Q: The target is a pyridoxamine 5'-phosphate oxidase-like protein from Micrococcaceae: MARQAGTVQSMHNDPPQPPTEVLDAGTCWDLLHGVSVGHLAVLVDGYPEVFPVNYKVDQQSVIFRTGEGTKLRAAGGPLAVALEADGHDDVQAWSVLVKGNAVILEPSEELLSGAGLTLFPWQAGEKDHFVRIVPTSVSGRRFTITSPLTWWNHVGQRAGRDTA

The starting binder has 67 residues: MLLKSETESFTDRRGTRVDQRTELWRDDDGRYYVVQTRRSTYPSGRVRYVRKVLDLYGNLLEEEEYD

Here is the predicted structure of the unmutated complex.
């Protein structure tokens, strides 16, 4: 039995580490900068939809291109959205959530002289929209992976060995 | 006139190395356009180039392929 509040559960050698570390905003933006795919969450017709986006960080905001621009326009004006990105190595996993308002941008010299050029599509004829998420918050968590064969890996992820 | 360029490299699922360059240009009439080139290096060592010219909306204006 653990003692009351304030008691250290870990032994002697190192300070206790929380199972989840809450990240500051600067670390969140650094992590987002290191990944190129995230998941955009948006309400369409009253229901959440989530789809992957290839994004770039631009001065503590996010830009991406999407063929879902009609759905964004249909939901009306600047929209409250969230973008989630995550990553891991053998030791730690992290996730970052950006909440903000999605703004559809017109293609322009200014946009493409900035971060937008990297997002320009290779496939001809695609009429995607540039979208910026103007953030209202950024938050993130990082935790130590105690077992690579977690319940989530067993249930639904690519860890096919667990299902074979 | 060339205003900005970006480069990107990746290897696809078949082992083809792709080196891509994307350029923002302005012509003498003040119109902007994008030029994209890809150099694909196949596992055999063969190399193929594709060049595209597009408007700012991504509509293809011109495409050519060469060695």
């Amino acid at each position: 039995m653990a003692r009351q509040a304030g008691t250290v559960q870990s032994m002697h050698n190192d300070p206790p580490q929380p199972p989840t570390e809450v990240l500051d905003a600067g670390t969140c933006w650094d992590l987002l900068h290191g990944v190129s795919v995230g998941h955009l969450a948006v309400l369409v017709d009253g229901y959440p939809e989530v789809f992957p986006v290839n994004y770039k960080v631009d001065q503590q905001s996010v830009i991406f291109r999407t063929g879902e621009g009609t759905k964004l326009r249909a939901a009306g004006g600047p929209l409250a959205v969230a973008l989630e990105a995550d990553g891991h190595d053998d030791v730690q996993a992290w996730s970052v959530l950006v909440k903000g308002n999605a703004v559809i941008l017109e293609p322009s010299e200014e946009l493409l002289s900035g971060a937008g050029l990297t997002l320009f599509p290779w496939q001809a004829g695609e009429k995607d929209h540039f979208v910026r998420i103007v953030p209202t918050s950024v938050s993130g968590r990082r935790f130590t992976i105690t077992s690579p064969l977690t319940w989530w890996n067993h249930v639904g992820q690519r860890a096919g060995r667990d299902t074979a | 006139m060339l205003l900005k360029s970006e480069t990107e490299s990746f290897t696809d699922r078949r082992g083809t190395r792709v080196d891509q360059r994307t350029e923002l240009w302005r012509d003498d009439d003040g119109r902007y356009y994008v030029v994209q080139t890809r150099r694909s290096t196949y596992p055999s060592g063969r190399v193929r180039y594709v060049r595209k010219v597009l408007d700012l909306y991504g509509n293809l204006l011109e495409e050519e392929e060469y060695d």

Where do they meet?

A: The binder's four strands face the target's P107–G125 stretch, including helical E109, L112 and L117 and loop residues F120 and W122. Every structure and outcome here is a model's prediction rather than a measurement. Each round edits the best binder so far, called the template.

Q: Round one is V34A/Y57H. Binder V34 touches target F120, and Y57 touches target P107. Is the predicted effect on affinity positive, negative or null?

A: Negative. The model finds no reliable placement for this binder, and either edit could be responsible.

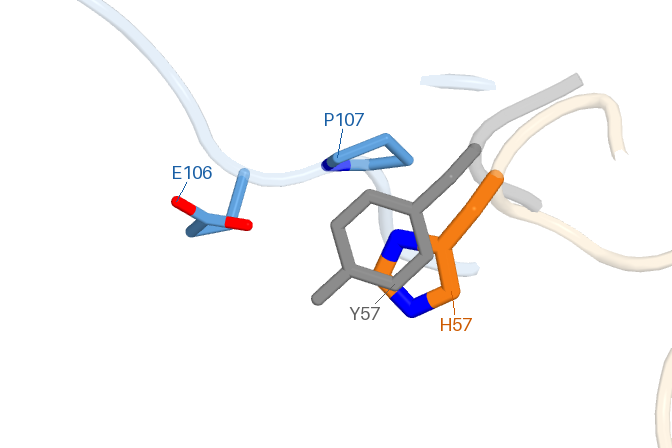
Y57H near target E106 and P107, with the old side chain gray, the new one orange and target residues blue. Only one of the repeated predictions is pictured each time, with dashes for its possible hydrogen bonds; the text goes by what most predictions agree on, which may be fewer bonds.

Q: In Y32V/L54Q, Y32 starts against target E109 and L54 against F120. Would this variant be preferred over the template?

A: Yes, it is predicted to bind far better and becomes the template. V32 still touches E109, which gains a salt bridge with binder R26. Q54 keeps F120, reaches target A124 and hydrogen-bonds to the backbone of P121 and W122. An amide plausibly suits that exposed backbone, though the edits' contributions can't be separated.

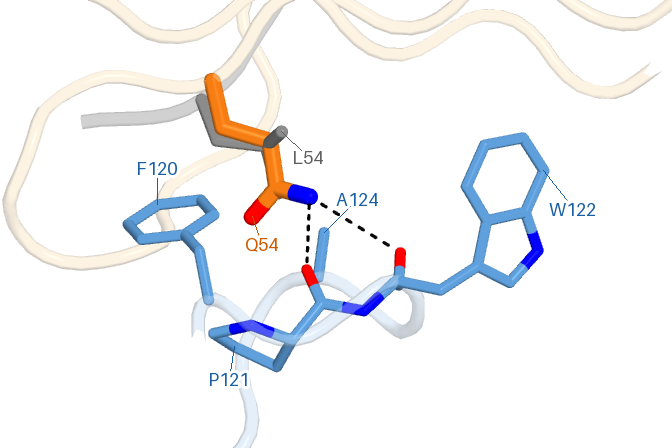
L54Q beside target F120, P121, W122 and A124.

Q: E6 lies against target L117. Would E6V be expected to raise or lower binding?

A: Neither, most likely, so the template stays. Valine also touches L117, while binder Q36 and Q54 lose hydrogen bonds to target P121. The charge seems dispensable at this stage.

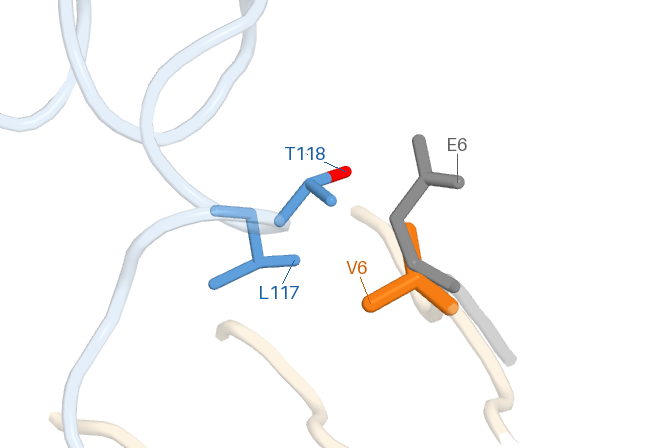
E6V near target L117 and T118.

Q: K52 rests on target W122 and hydrogen-bonds to its backbone. With K52L, is modelled binding tightened or loosened?

A: Loosened. Leucine still touches W122, now joined by binder Q20, but cannot donate the hydrogen bond, which probably explains the loss.

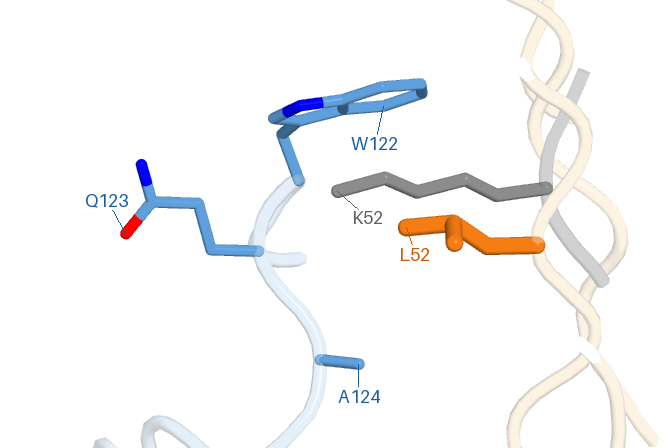
K52L beside target W122, Q123 and A124.

Q: Y57R replaces the loop tyrosine touching target P107. What is the computed effect on affinity?

A: Positive, and Y57R is carried forward. Arginine makes no lasting target contact, and binder V34 loses touch with target L117, so the contacts don't explain the gain.

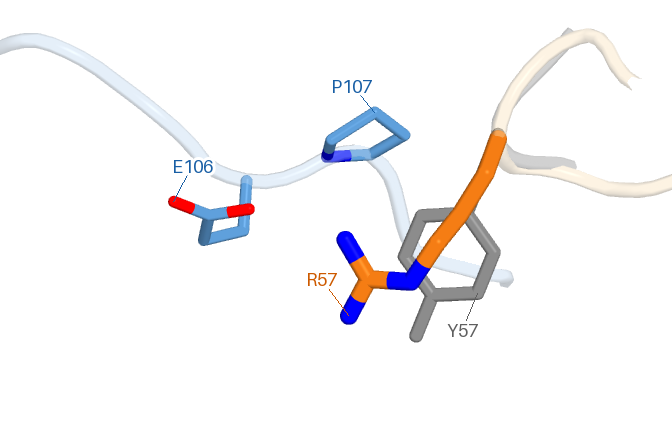
Y57R near target E106 and P107.

Q: T22, on the second strand, touches target L117. Would T22W be preferred?

A: Yes, it is predicted to bind better and joins the template. Tryptophan covers target L117 and T118 and hydrogen-bonds to the backbone of L117 and F120. Binder E8 also gains a salt bridge to target K56 and a hydrogen bond to T118. A broad ring with an NH donor seems to suit this partly greasy, partly polar patch.

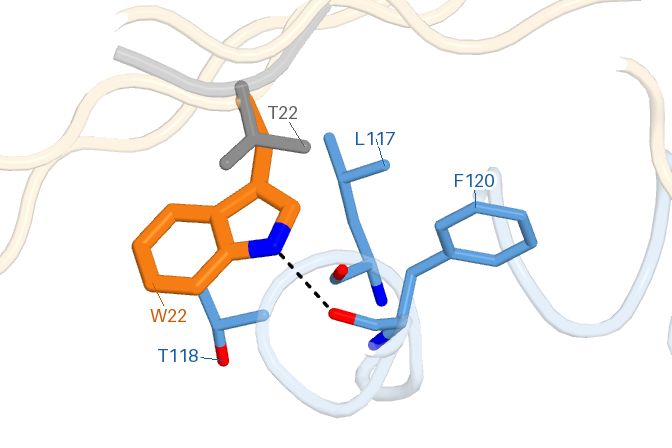
T22W beside target L117, T118 and F120.

Q: V34G/V50I changes valines touching target F120 and W122, respectively. Should binding rise or fall?

A: The prediction is a steep fall, with no dependable bound arrangement. Glycine removes a side chain and tends to destabilize strands, but V50I could also contribute.

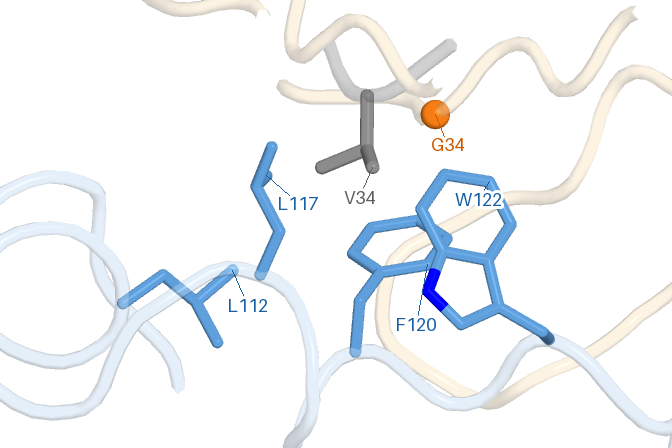
V34G amid target L112, L117, F120 and W122.

Q: Does V50Y, at that same contact with target W122, tighten or loosen the modelled binding?

A: It loosens it greatly. Tyrosine still touches W122, so the contacts offer no clear cause; the ring may be too bulky.

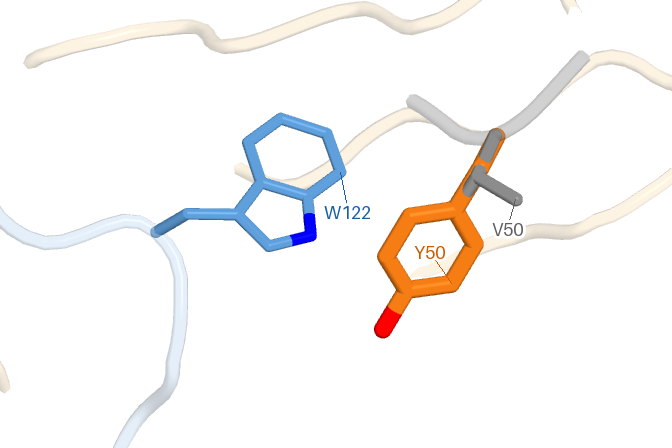
V50Y beside target W122.

Q: E8 pairs with target K56 and hydrogen-bonds to T118. Is the predicted effect of E8P positive, negative or null?

A: Strongly negative. Proline touches T118 but makes neither polar interaction, and binder W22 loses both hydrogen bonds to the target backbone. Besides removing the charge, proline may distort the first strand.

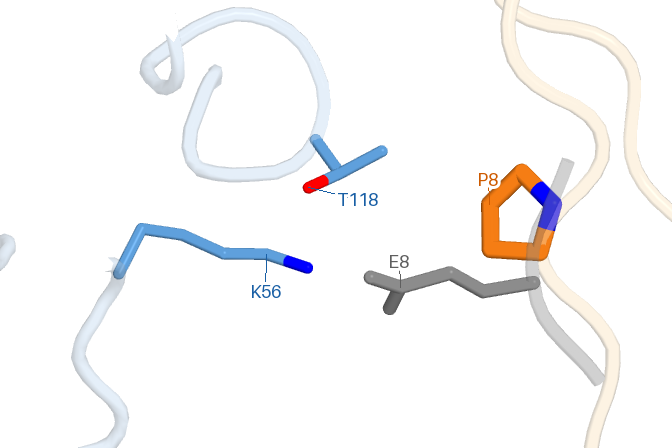
E8P near target K56 and T118.

Q: L24 nestles against target L112, S113 and L117. Would L24Y be preferred?

A: No, the template is expected to bind better. Tyrosine trades S113 for target E109, while binder L3 and V32 lose contact with E109. The larger ring probably crowds its neighbors.

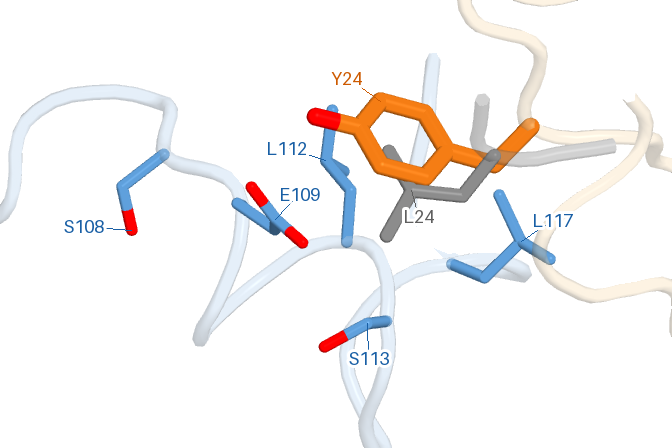
L24Y facing target S108, E109, L112, S113 and L117.

Q: K4 hydrogen-bonds to the backbone of target S113 and G114 and touches L117. Would K4R raise or lower predicted binding?

A: It would likely leave it unchanged, and K4 stays. Arginine keeps those interactions, suggesting that either long, positive donor serves.

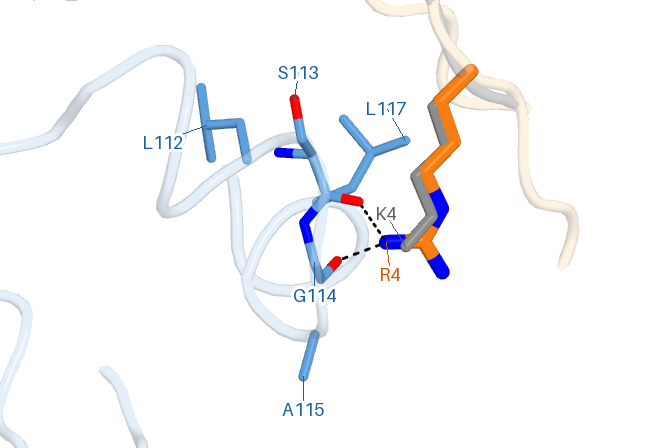
K4R beside target L112, S113, G114, A115 and L117.

Q: Next is Q20L/K52L. Q20 only grazes target W122, while K52 lies along it and bonds to its backbone. Tighter or looser?

A: Much looser, in the model. L20 now meets W122, but L52 scarcely reaches it and the hydrogen bond is gone. Binder E8 also leaves target T118. K52L was already unfavorable on an earlier template, so Q20L's share is unclear.

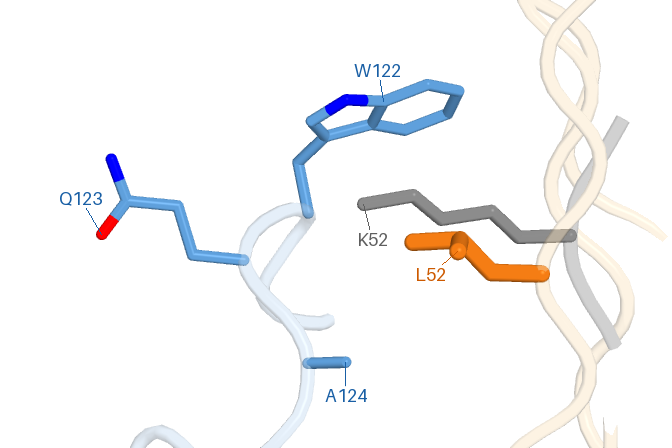
K52L near target W122, Q123 and A124.

Q: W22 covers target L117 and T118 and makes two backbone hydrogen bonds. What is the computed effect of W22L?

A: Negative, by a wide margin. Leucine touches only L117, and binder E8 loses its bonds to target K56 and T118. As with the original threonine, a smaller side chain apparently cannot support this network.

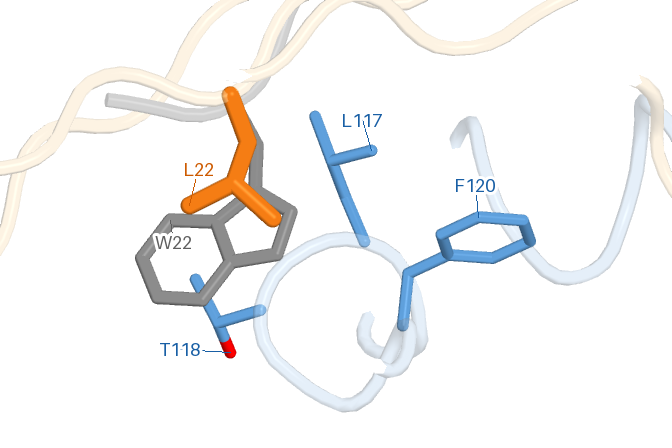
W22L beside target L117, T118 and F120.

Q: K4Y replaces the lysine bonded to the backbone of target S113 and G114. Would it be preferred?

A: No, predicted binding favors the template. Tyrosine touches S113, G114 and L117 without those hydrogen bonds. Since arginine kept them and was tolerated, they probably matter.

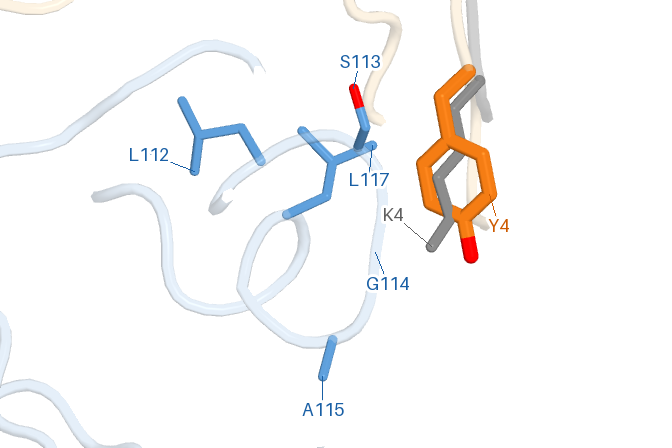
K4Y beside target L112, S113, G114, A115 and L117.

Q: V34 sits against target F120. Would V34L be expected to raise or lower binding?

A: Lower it, and sharply. Leucine still touches F120, so the contacts don't explain this. Valine's compact shape and preference for strands may matter, consistent with the paired alanine and glycine edits.

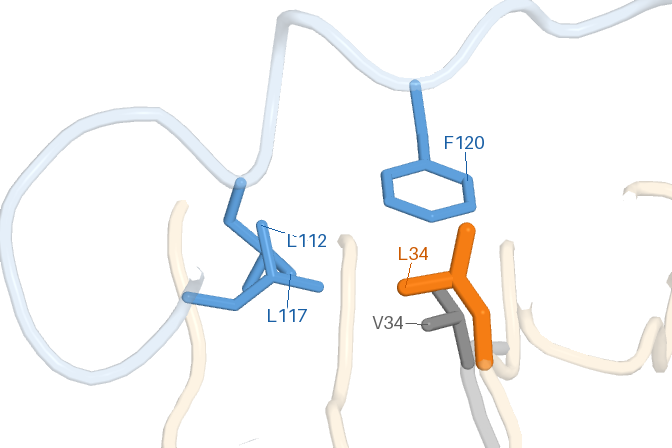
V34L near target L112, L117 and F120.

Q: With K52E, at the lysine that touches and hydrogen-bonds to target W122, is modelled binding tightened or loosened?

A: Loosened considerably. Like leucine, glutamate keeps the contact but loses the hydrogen bond. Its negative charge may also sit poorly near backbone carbonyls.

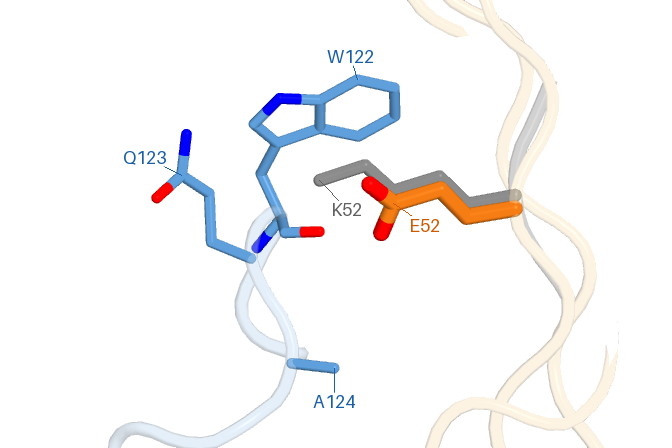
K52E beside target W122, Q123 and A124.

Q: W22T/Q54V changes residues that hydrogen-bond to the target backbone, W22 at L117 and F120, and Q54 at P121 and W122. What is the predicted effect?

A: Strongly negative. T22 keeps only L117 and V54 only F120, and binder E8 lets go of target K56 and T118. The lost hydrogen bonds are a likely cause, though the cost can't be divided between the edits.

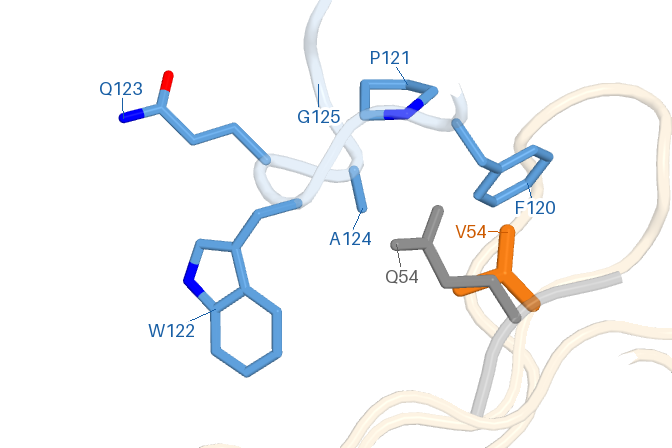
Q54V along target F120 through G125.

Q: Binder L56, in a loop, touches target P107 and S108. Would L56F be preferred?

A: No, the template is predicted to bind better. Phenylalanine keeps only P107, and binder E8 loses its hydrogen bond to target T118. The rigid ring may fit this edge less well.

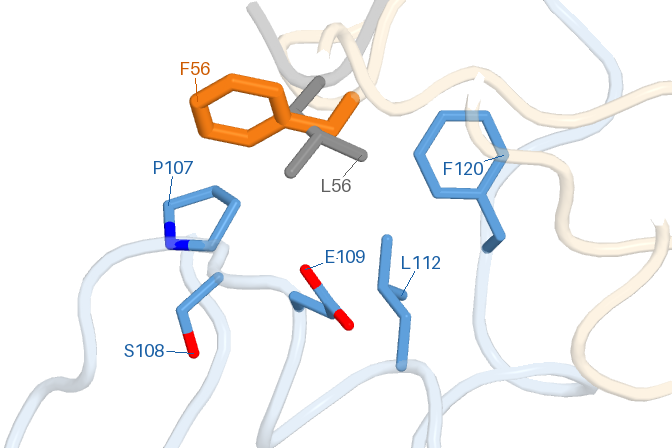
L56F near target P107, S108, E109, L112 and F120.

Q: Which design comes out best overall?

A: The one carrying T22W/Y32V/L54Q/Y57R, predicted to bind far better than the start, with a confidently modelled interface: MLLKSETESFTDRRGTRVDQRWELWRDDDGRVYVVQTRRSTYPSGRVRYVRKVQDLRGNLLEEEEYD

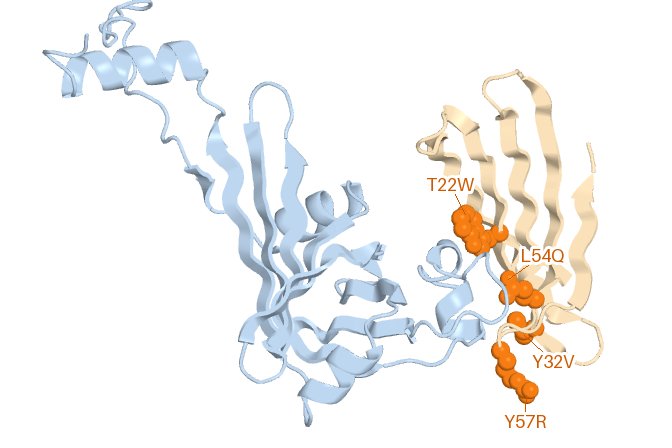
The final complex, with the target pale blue, the binder pale orange and side chains that differ from the start as orange spheres.

Q: What does this target want from a binder?

A: The predictions favor side chains that lie against its hydrophobic residues while hydrogen-bonding to its exposed backbone. That means lysine or arginine at binder position 4 for target S113 and G114, tryptophan at 22 for L117 and F120, and lysine at 52 for W122. Glutamine at 54 fits the pattern, though it is only tested in paired edits. Binder E8 and R26 supply salt bridges to target K56 and E109.

Modest aliphatic side chains are favored for the remaining packing: binder L24 against target L112 and L117, V34 against F120, V50 against W122, and L56 against P107 and S108. Position 6 tolerates valine, and 57 does better with arginine than tyrosine. The predictions argue against enlarging those aliphatic residues, putting proline at 8, shrinking W22, or giving up the backbone hydrogen bonds at 4 and 52.